Engineer: The target is a DDE-type integrase/transposase/recombinase from Actinomycetes.

Target sequence: GKVSYIAENLLNRNFTPDKPNIAWVSDVTEFRVCGTKVYLSPIMDLYDRTILSYELSLSPNTTFTAKSLRDAMSWHAPAEGLIVHTDQGFQYQHSSWKKLIEG

Starting minibinder: QRYLKVPIRISDGKELVFKFPLPPANSEEEEEENLKKVSKEIKKVLKKYAKEYKGSKVEEQIKELIEEFDEASEKLSLIQLAAFLIFLGEILQQ

Backbone model:
């Protein structure tokens, strides 16, 4: 289906939409500096490979990942057709993300 | 011309923007080569800032970030590569 096709293209790393705010990706990255683990949740637009937002946390929870996404959505006001792909295999349309962020 | 663009907010509300050429790839081999070039340029940026802050705690933190970068396999995705630049920005804001 439609979701399966988009997931496959995102995994291929060659997927480039023809306009902004069609598909975003996120991947939580762990760093170890000065004996401390820090987690980073960036949001990237696949249209032009621009980092739209990011958030840091000392805990690998959903609060900071939801915040980075919420900030990107607030700043860029994507249409309801937006697809967001995460490293956890979740793919959401805009309405699903709005529900998740609200909570 | 396509770029990896990483805008980072630093102190006083100023913004630092890293841009690296990232031309479209027509094959997996070409994409891998593009990522290797971006990876190499990111390491140069990390080393530049480590040198700029020589003799400080900031240098020590950047050197640890370089070690994390080197320990990661050549399999880092583009967004993971961008994450290293974001974290560099966080170190510089201290």
């Amino acid at each position: 289906g439609k979701v399966s096709y988009i997931a496959e293209n995102l995994l291929n790393r060659n997927f480039t939409p023809d306009k902004p705010n069609i598909a975003w990706v996120s991947d939580v990255t762990e760093f170890r500096v000065c004996g401390t683990k820090v987690y980073l949740s960036p949001i990237m637009d696949l249209y032009d490979r621009t980092i739209l937002s990011y958030e840091l946390s000392l805990s690998p929870n959903t609060t900071f990942t939801a915040k980075s996404l919420r900030d990107a959505m607030s700043w860029h006001a994507p249409a309801e057709g937006l697809i967001v792909h995460t490293d956890q295999g979740f793919q959401y349309q805009h309405s699903s993300w709005k529900k998740l962020i609200e909570g | 011309q396509r770029y990896l663009k990483v805008p980072i907010r630093i102190s006083d509300g100023k913004e630092l923007v890293f841009k690296f050429p990232l031309p479209p790839a027509n094959s997996e081999e070409e994409e891998e080569e593009n990522l290797k070039k971006v990876s190499k340029e990111i390491k140069k940026v990390l080393k530049k800032y480590a040198k700029e802050y020589k003799g400080s705690k900031v240098e020590e933190q950047i050197k640890e970030l370089i070690e994390e970068f080197d320990e990661a396999s050549e399999k880092l995705s583009l967004i993971q590569l961008a994450a290293f630049l974001i974290f560099l920005g966080e170190i510089l804001q201290q």

Analyst: The structures here are modeled, so every effect on binding is a prediction rather than a measurement.

Engineer: What does L4F do? The binder's Leu4, in its first strand, only grazes the target's Met44 and Arg49.

Analyst: It gives a poorer predicted binder. The ring rests against Arg49 and binder Ala83 reaches target Leu40, but binder Gln61 loses target Val33. The added bulk may shift the fit. The starting sequence remains the working design.

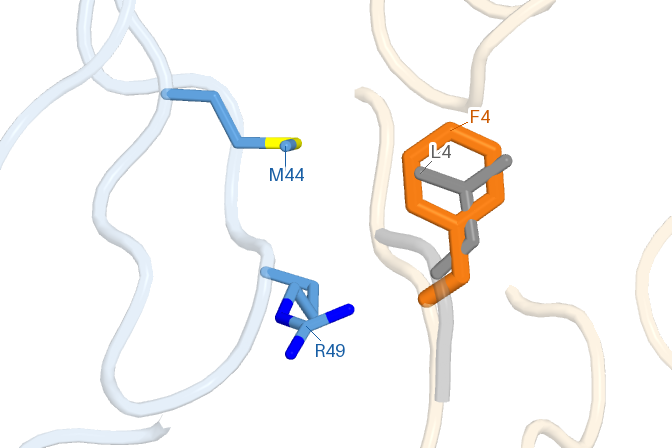
L4F beside target Met44 and Arg49, with the old side chain gray, the new one orange and target residues blue. These views use one predicted model apiece and draw its polar contacts as dashes; the text goes by what most predictions agree on, which may be fewer bonds.

Engineer: And E31A, in the first helix? The glutamate brushes the target's Asn12, Arg13 and Asn14.

Analyst: That is predicted to diminish binding sharply, leaving no reliable bound arrangement. Such faint contacts don't explain so large an effect.

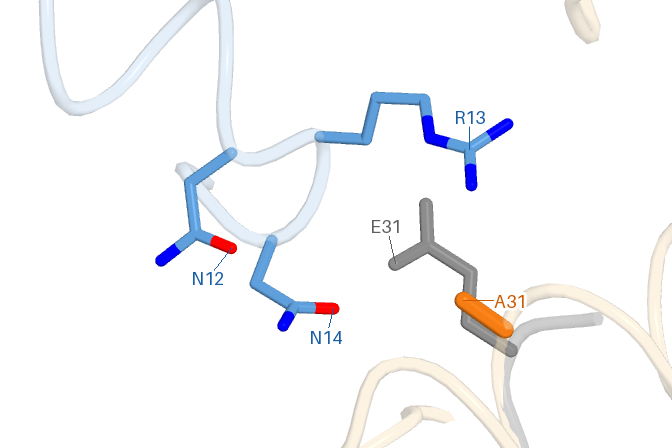
E31A near target Asn12, Arg13 and Asn14.

Engineer: How about L22M, where a loop leucine leans on the target's Arg49?

Analyst: Predicted binding is essentially unchanged. Methionine makes no lasting contact with the target, which suggests this one is dispensable. The working design keeps leucine.

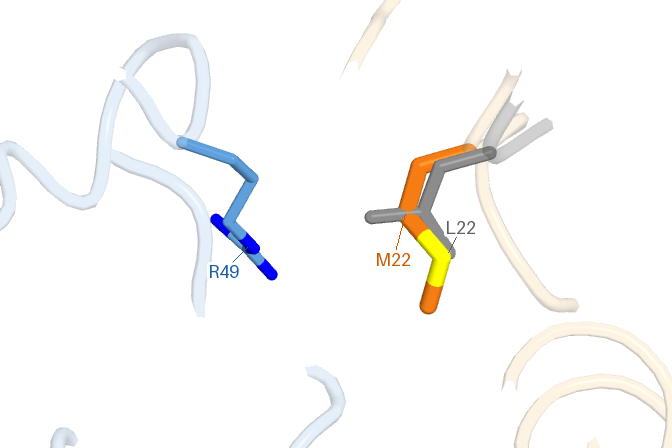
L22M with target Arg49.

Engineer: Take F84M, I86F and E90Q, all in the third helix. Phe84 meets the target's Phe31, Ile86 its Leu40, Ile51 and Tyr54, and Glu90 its Leu56.

Analyst: This variant is a far poorer predicted binder, with no convincing placement. A ring at 86 may crowd that hydrophobic patch, though any of the replacements could be responsible.

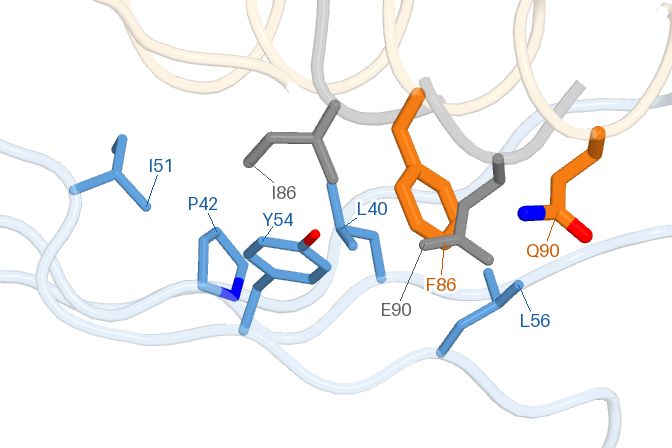
I86F and E90Q near target Leu40, Ile51, Tyr54 and Leu56.

Engineer: What about V6L, E64F and E68Y? Val6 touches the target's Ile51. In the second helix, Glu64 lies against target Val33 and Cys34, hydrogen-bonding to the latter's backbone, and Glu68 meets target Arg32.

Analyst: Together they are predicted to diminish binding greatly, and the docking becomes uncertain. Phenylalanine's side chain cannot make that hydrogen bond, which may be part of the cost.

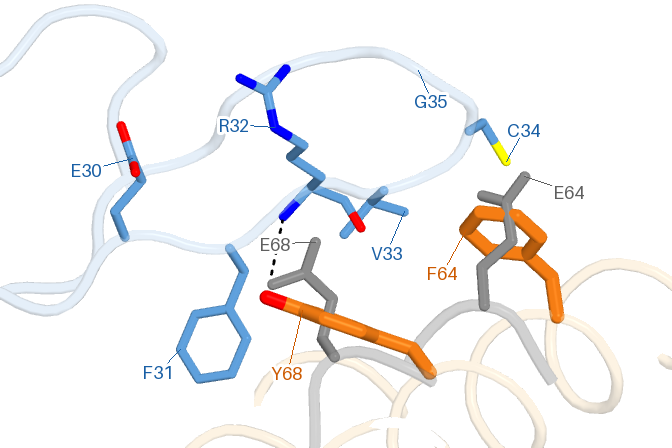
E64F and E68Y along target Arg32, Val33 and Cys34.

Engineer: Next come L22Q, L78F and F84W. Leu22 contacts the target's Arg49, Leu78 its Met44 and Arg49, and Phe84 its Phe31.

Analyst: The prediction is about level, so none is adopted. Gln22 hydrogen-bonds to Arg49, and binder Glu31 forms a salt bridge with it. Phe78 keeps Arg49 but loses Met44, while Trp84 covers target Thr29 as well as Phe31. Gains and losses may cancel.

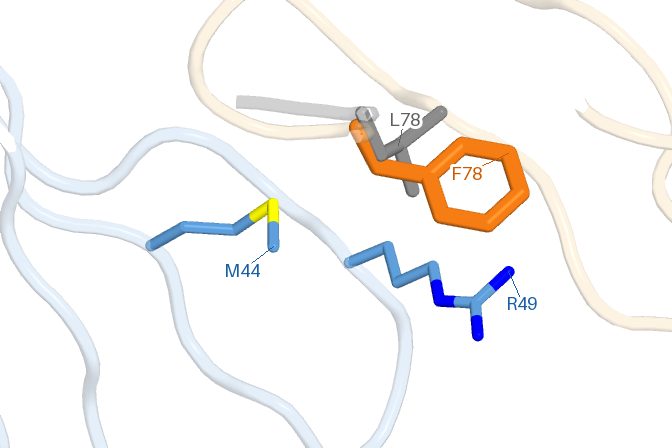
L78F beside target Met44 and Arg49.

Engineer: And Y3Q, E68W and I86W? Tyr3 skims the target's Asp48 and Arg49, Glu68 rests on its Arg32, and Ile86 on its Leu40, Ile51 and Tyr54.

Analyst: The result is a much poorer predicted binder that finds no dependable position. Tryptophan may be too large at 68 or 86, but the effects can't be separated.

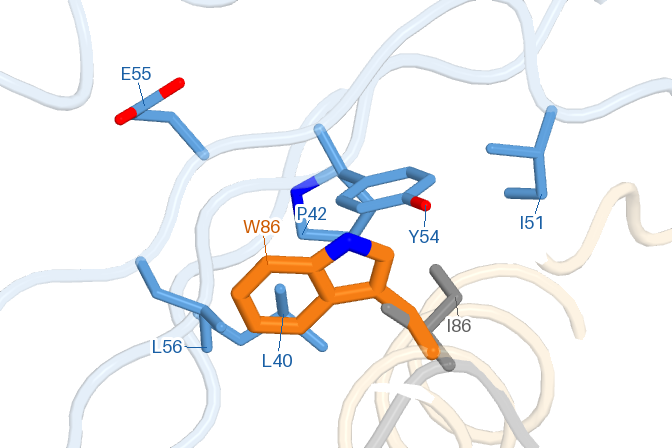
I86W near target Leu40, Ile51 and Tyr54.

Engineer: What happens with P7T, E68L and F87L? Pro7 sits against the target's Ile51, Glu68 against its Arg32, and Phe87 among its Phe31, Val33, Val38 and Leu56.

Analyst: They are predicted to diminish binding severely, with no trustworthy complex. Leucine might underfill the hydrophobic hollow that Phe87 occupies, although it isn't tested alone.

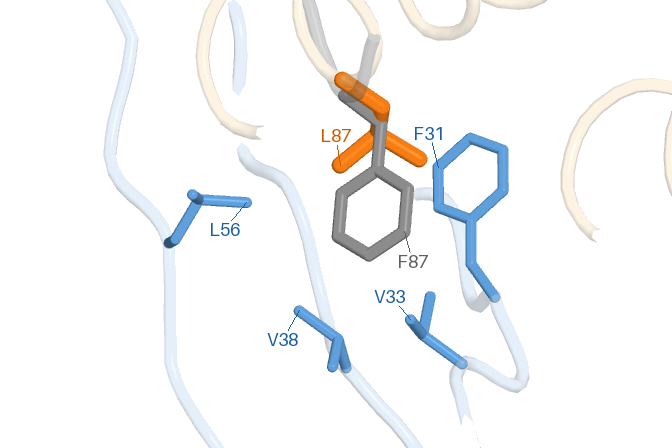
F87L among target Phe31, Val33, Val38 and Leu56.

Engineer: Consider V6F, L22Q and I79D. Val6 touches the target's Ile51, Leu22 its Arg49, and Ile79, in the third helix, its Val25, Ser26, Asp27, Pro42 and Met44.

Analyst: That makes a far poorer predicted binder, without a settled binding mode. Gln22 is tolerated in an earlier combination, so suspicion falls on the others. Asp79 would put a negative charge on a largely nonpolar surface beside Asp27.

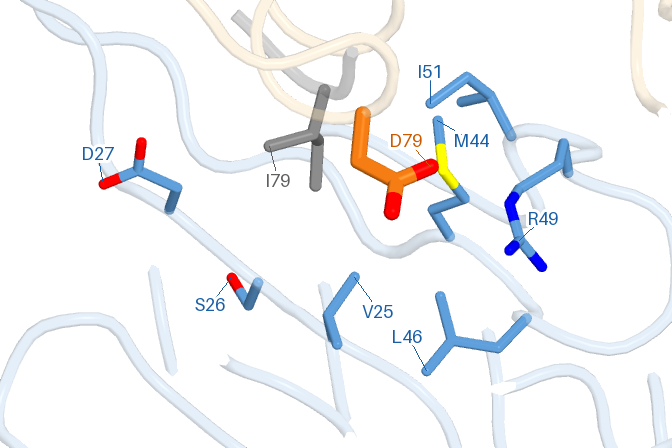
I79D near target Val25, Ser26, Asp27 and Met44.

Engineer: What of E64Y alone? The glutamate touches the target's Val33 and Cys34 and hydrogen-bonds to the Cys34 backbone.

Analyst: It is predicted to diminish binding. Tyrosine still touches Cys34, but the hydrogen bond goes, and both it and binder Gln61 lose Val33. A ring seems a poor substitute for a polar group that pairs with the backbone.

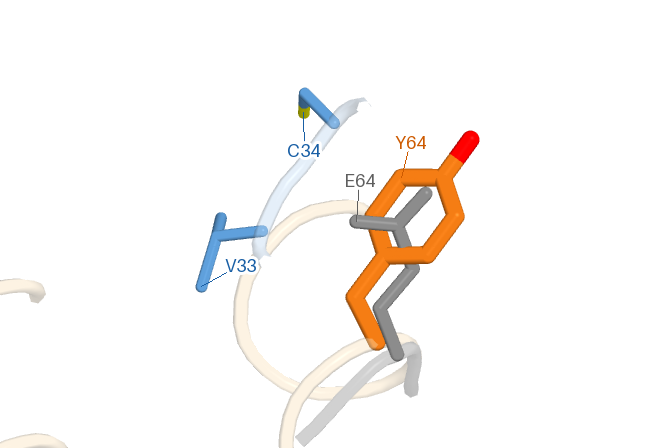
E64Y beside target Val33 and Cys34.

Engineer: And E68Q, at the glutamate lying against the target's Arg32?

Analyst: This one is a better predicted binder and becomes the working design. Glutamine keeps the contact and adds a hydrogen bond to the Arg32 backbone. Its amide can donate as well as accept hydrogen bonds, and shedding a charge near target Glu30 may also help.

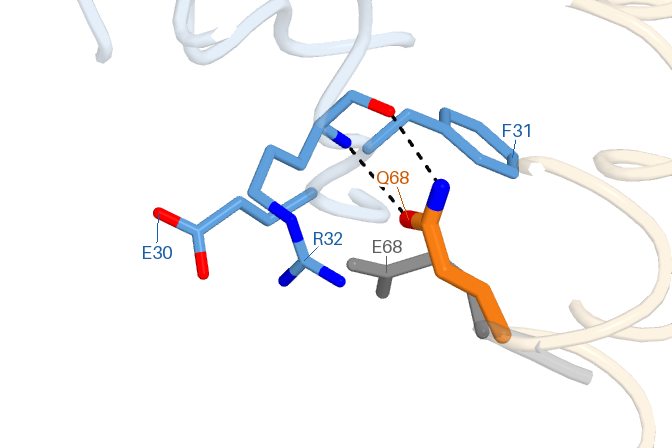
E68Q beside target Glu30, Phe31 and Arg32.

Engineer: On that background, what do L22K, Q80A and E90F do? Leu22 touches the target's Arg49, Gln80 hydrogen-bonds to its Asp27, and Glu90 meets its Leu56.

Analyst: The set is predicted to diminish binding steeply, and no clear pose emerges. Lysine could repel Arg49 and alanine cannot keep the Asp27 bond, but no single cause is established.

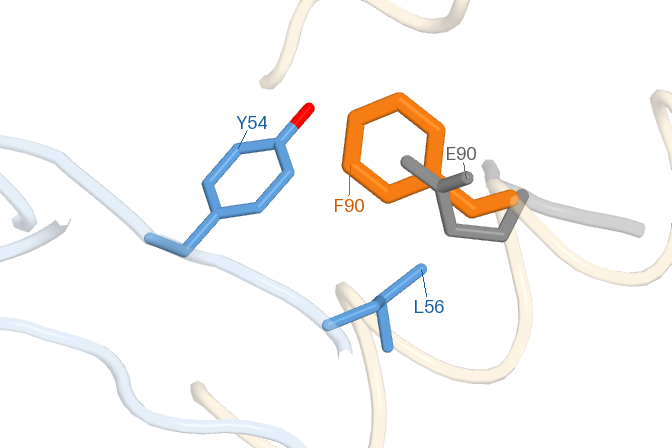
E90F near target Tyr54 and Leu56.

Engineer: How do R2M, A72E and I86L fare? Arg2, in a loop, is close to the target's Arg49. Ala72, in the second helix, has no stable contact, and Ile86 lies on target Leu40, Ile51 and Tyr54.

Analyst: They are predicted to boost binding, and all three join the working design. Met2 nestles against target Asp48 and Arg49, Glu72 grazes target Arg32, and Leu86 keeps isoleucine's partners. Binder Glu71 gains a salt bridge to Arg32, and binder Gln68 reaches target Phe31 and hydrogen-bonds to the target's Glu30 backbone, while binder Glu64 slips off target Val33. Relieving repulsion between the arginines plausibly helps, but the credit belongs to the group.

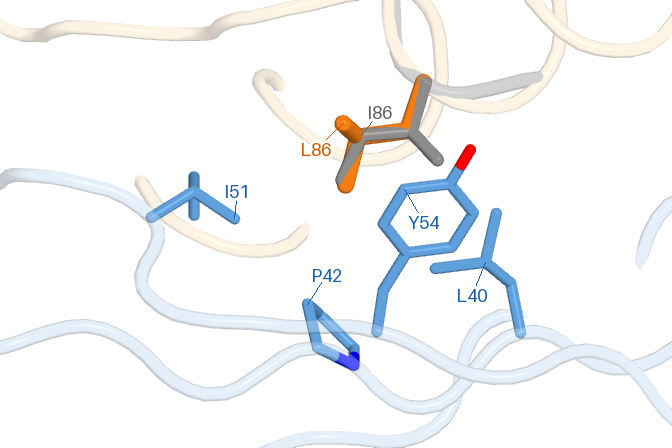
I86L against target Leu40, Ile51 and Tyr54.

Engineer: Then S39A, A83S and F84Y? Ser39, in the first helix, has no regular partner. Ala83 touches the target's Thr29 and Phe31, and Phe84 also meets Phe31.

Analyst: Predicted binding hardly moves, and the working design stands. Ala39 stays out of contact, while Ser83 and Tyr84 both hold Phe31, though Thr29 is lost. Keeping one side chain small and the other aromatic probably preserves the fit.

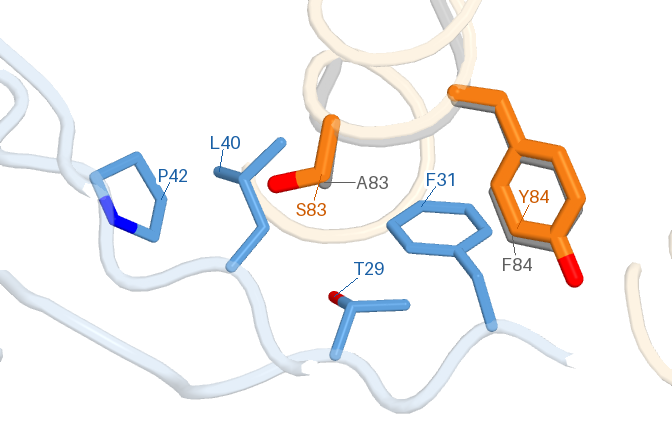
A83S and F84Y near target Thr29 and Phe31.

Engineer: What about L22G, A82E and A83V? Leu22 contacts the target's Arg49, Ala82 its Ile51, and Ala83 its Thr29 and Phe31.

Analyst: Here we get a much poorer predicted binder whose placement is unresolved. The alanines may mark where the helix presses too close for charged or branched side chains, though glycine could also loosen the loop.

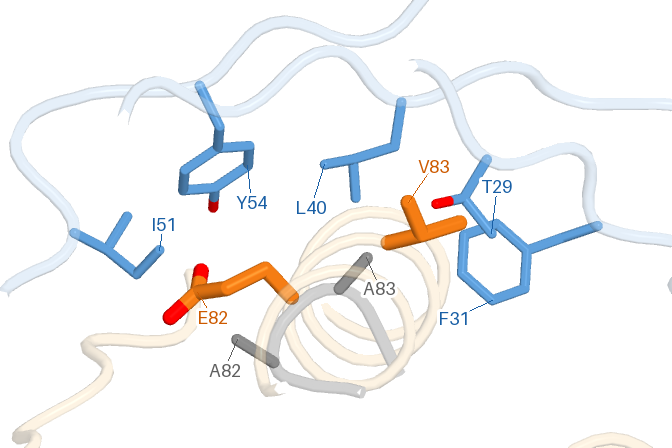
A82E and A83V near target Thr29, Phe31 and Ile51.

Engineer: And Q61A, E64D and F84Y? Gln61 rests on the target's Val33 and Cys34, Glu64 hydrogen-bonds to the Cys34 backbone, and Phe84 touches target Phe31.

Analyst: The variant is a comparable predicted binder and isn't carried forward. Ala61 only skims its partners, but Asp64 keeps the hydrogen bond and touches Val33, and Tyr84 retains Phe31. The bond may matter more than the acid's length.

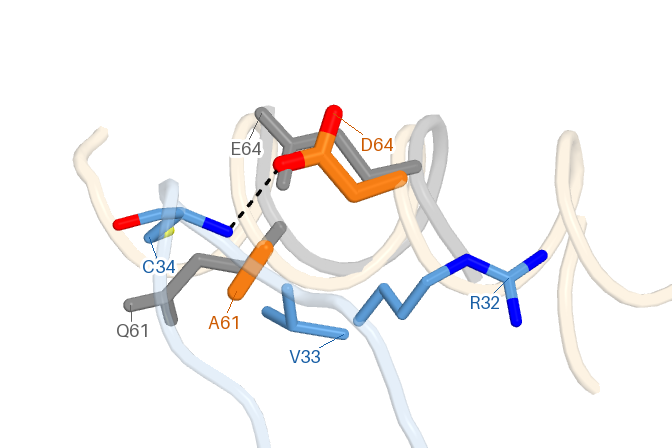
Q61A and E64D beside target Val33 and Cys34.

Engineer: What does I79W do? The isoleucine fits against the target's Val25, Ser26, Pro42 and Met44.

Analyst: It is predicted to diminish binding heavily. Tryptophan keeps Val25 and Met44 and meets target Asp27, but loses Ser26 and Pro42. Binder Lys5 also loses target Thr50, and binder Gln80 no longer nestles against Asp27. The large ring probably disturbs the helix's seating.

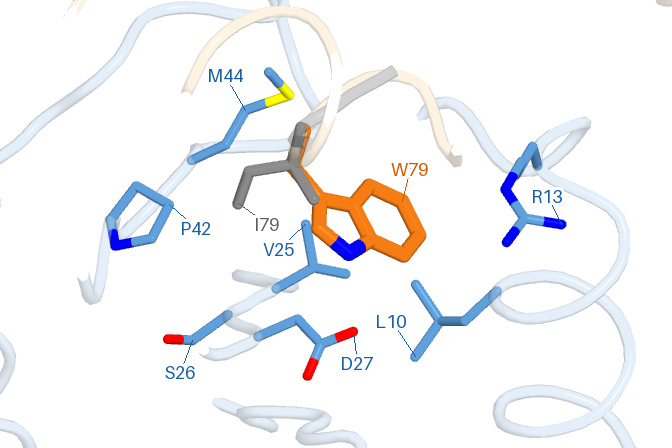
I79W among target Val25, Ser26, Asp27, Pro42 and Met44.

Engineer: Which design is best overall?

Analyst: The one carrying R2M, E68Q, A72E and I86L. It is a far better predicted binder than the start, with a confidently modeled interface.

Final sequence: QMYLKVPIRISDGKELVFKFPLPPANSEEEEEENLKKVSKEIKKVLKKYAKEYKGSKVEEQIKELIEQFDEESEKLSLIQLAAFLLFLGEILQQ

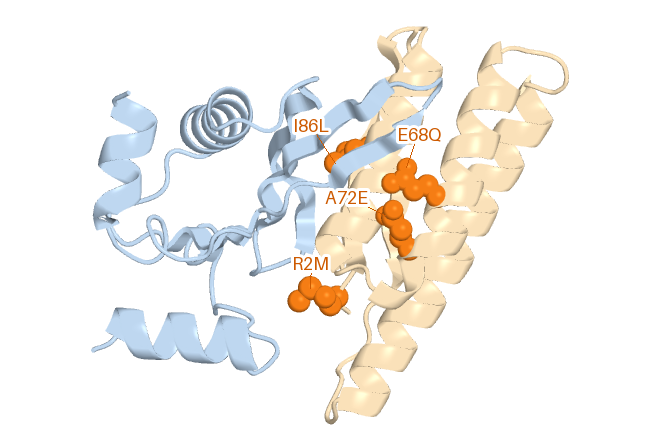
The final complex, with the target pale blue, the binder pale orange and side chains that differ from the start as orange spheres.

Engineer: So what does this target want from a binder?

Analyst: The predictions favor a snug, mostly hydrophobic third helix. That means a compact aliphatic residue at binder position 79 against target Val25, Pro42 and Met44, small residues at 82 and 83, and an aromatic at 84 against target Phe31. Leu86 covers the target's Leu40, Ile51 and Tyr54, and Phe87 fills the neighboring hollow.

Around that core, they favor polar partners: an acid at 64 for the target's Cys34 backbone, glutamine at 68 for its Glu30 and Arg32 backbone, Glu71 for its Arg32 side chain, Gln80 for its Asp27 and Glu90 for its Tyr54. The binder's first strand pairs, through the Lys5 backbone, with target Arg49 and Ile51.

They argue against tryptophan at 79, rings at 4 and 64, and alanine in place of binder Glu31. On evidence from combined replacements only, they also discourage rings at 68 and 86, charge at 79 and 82, and positive charge near the target's Arg49.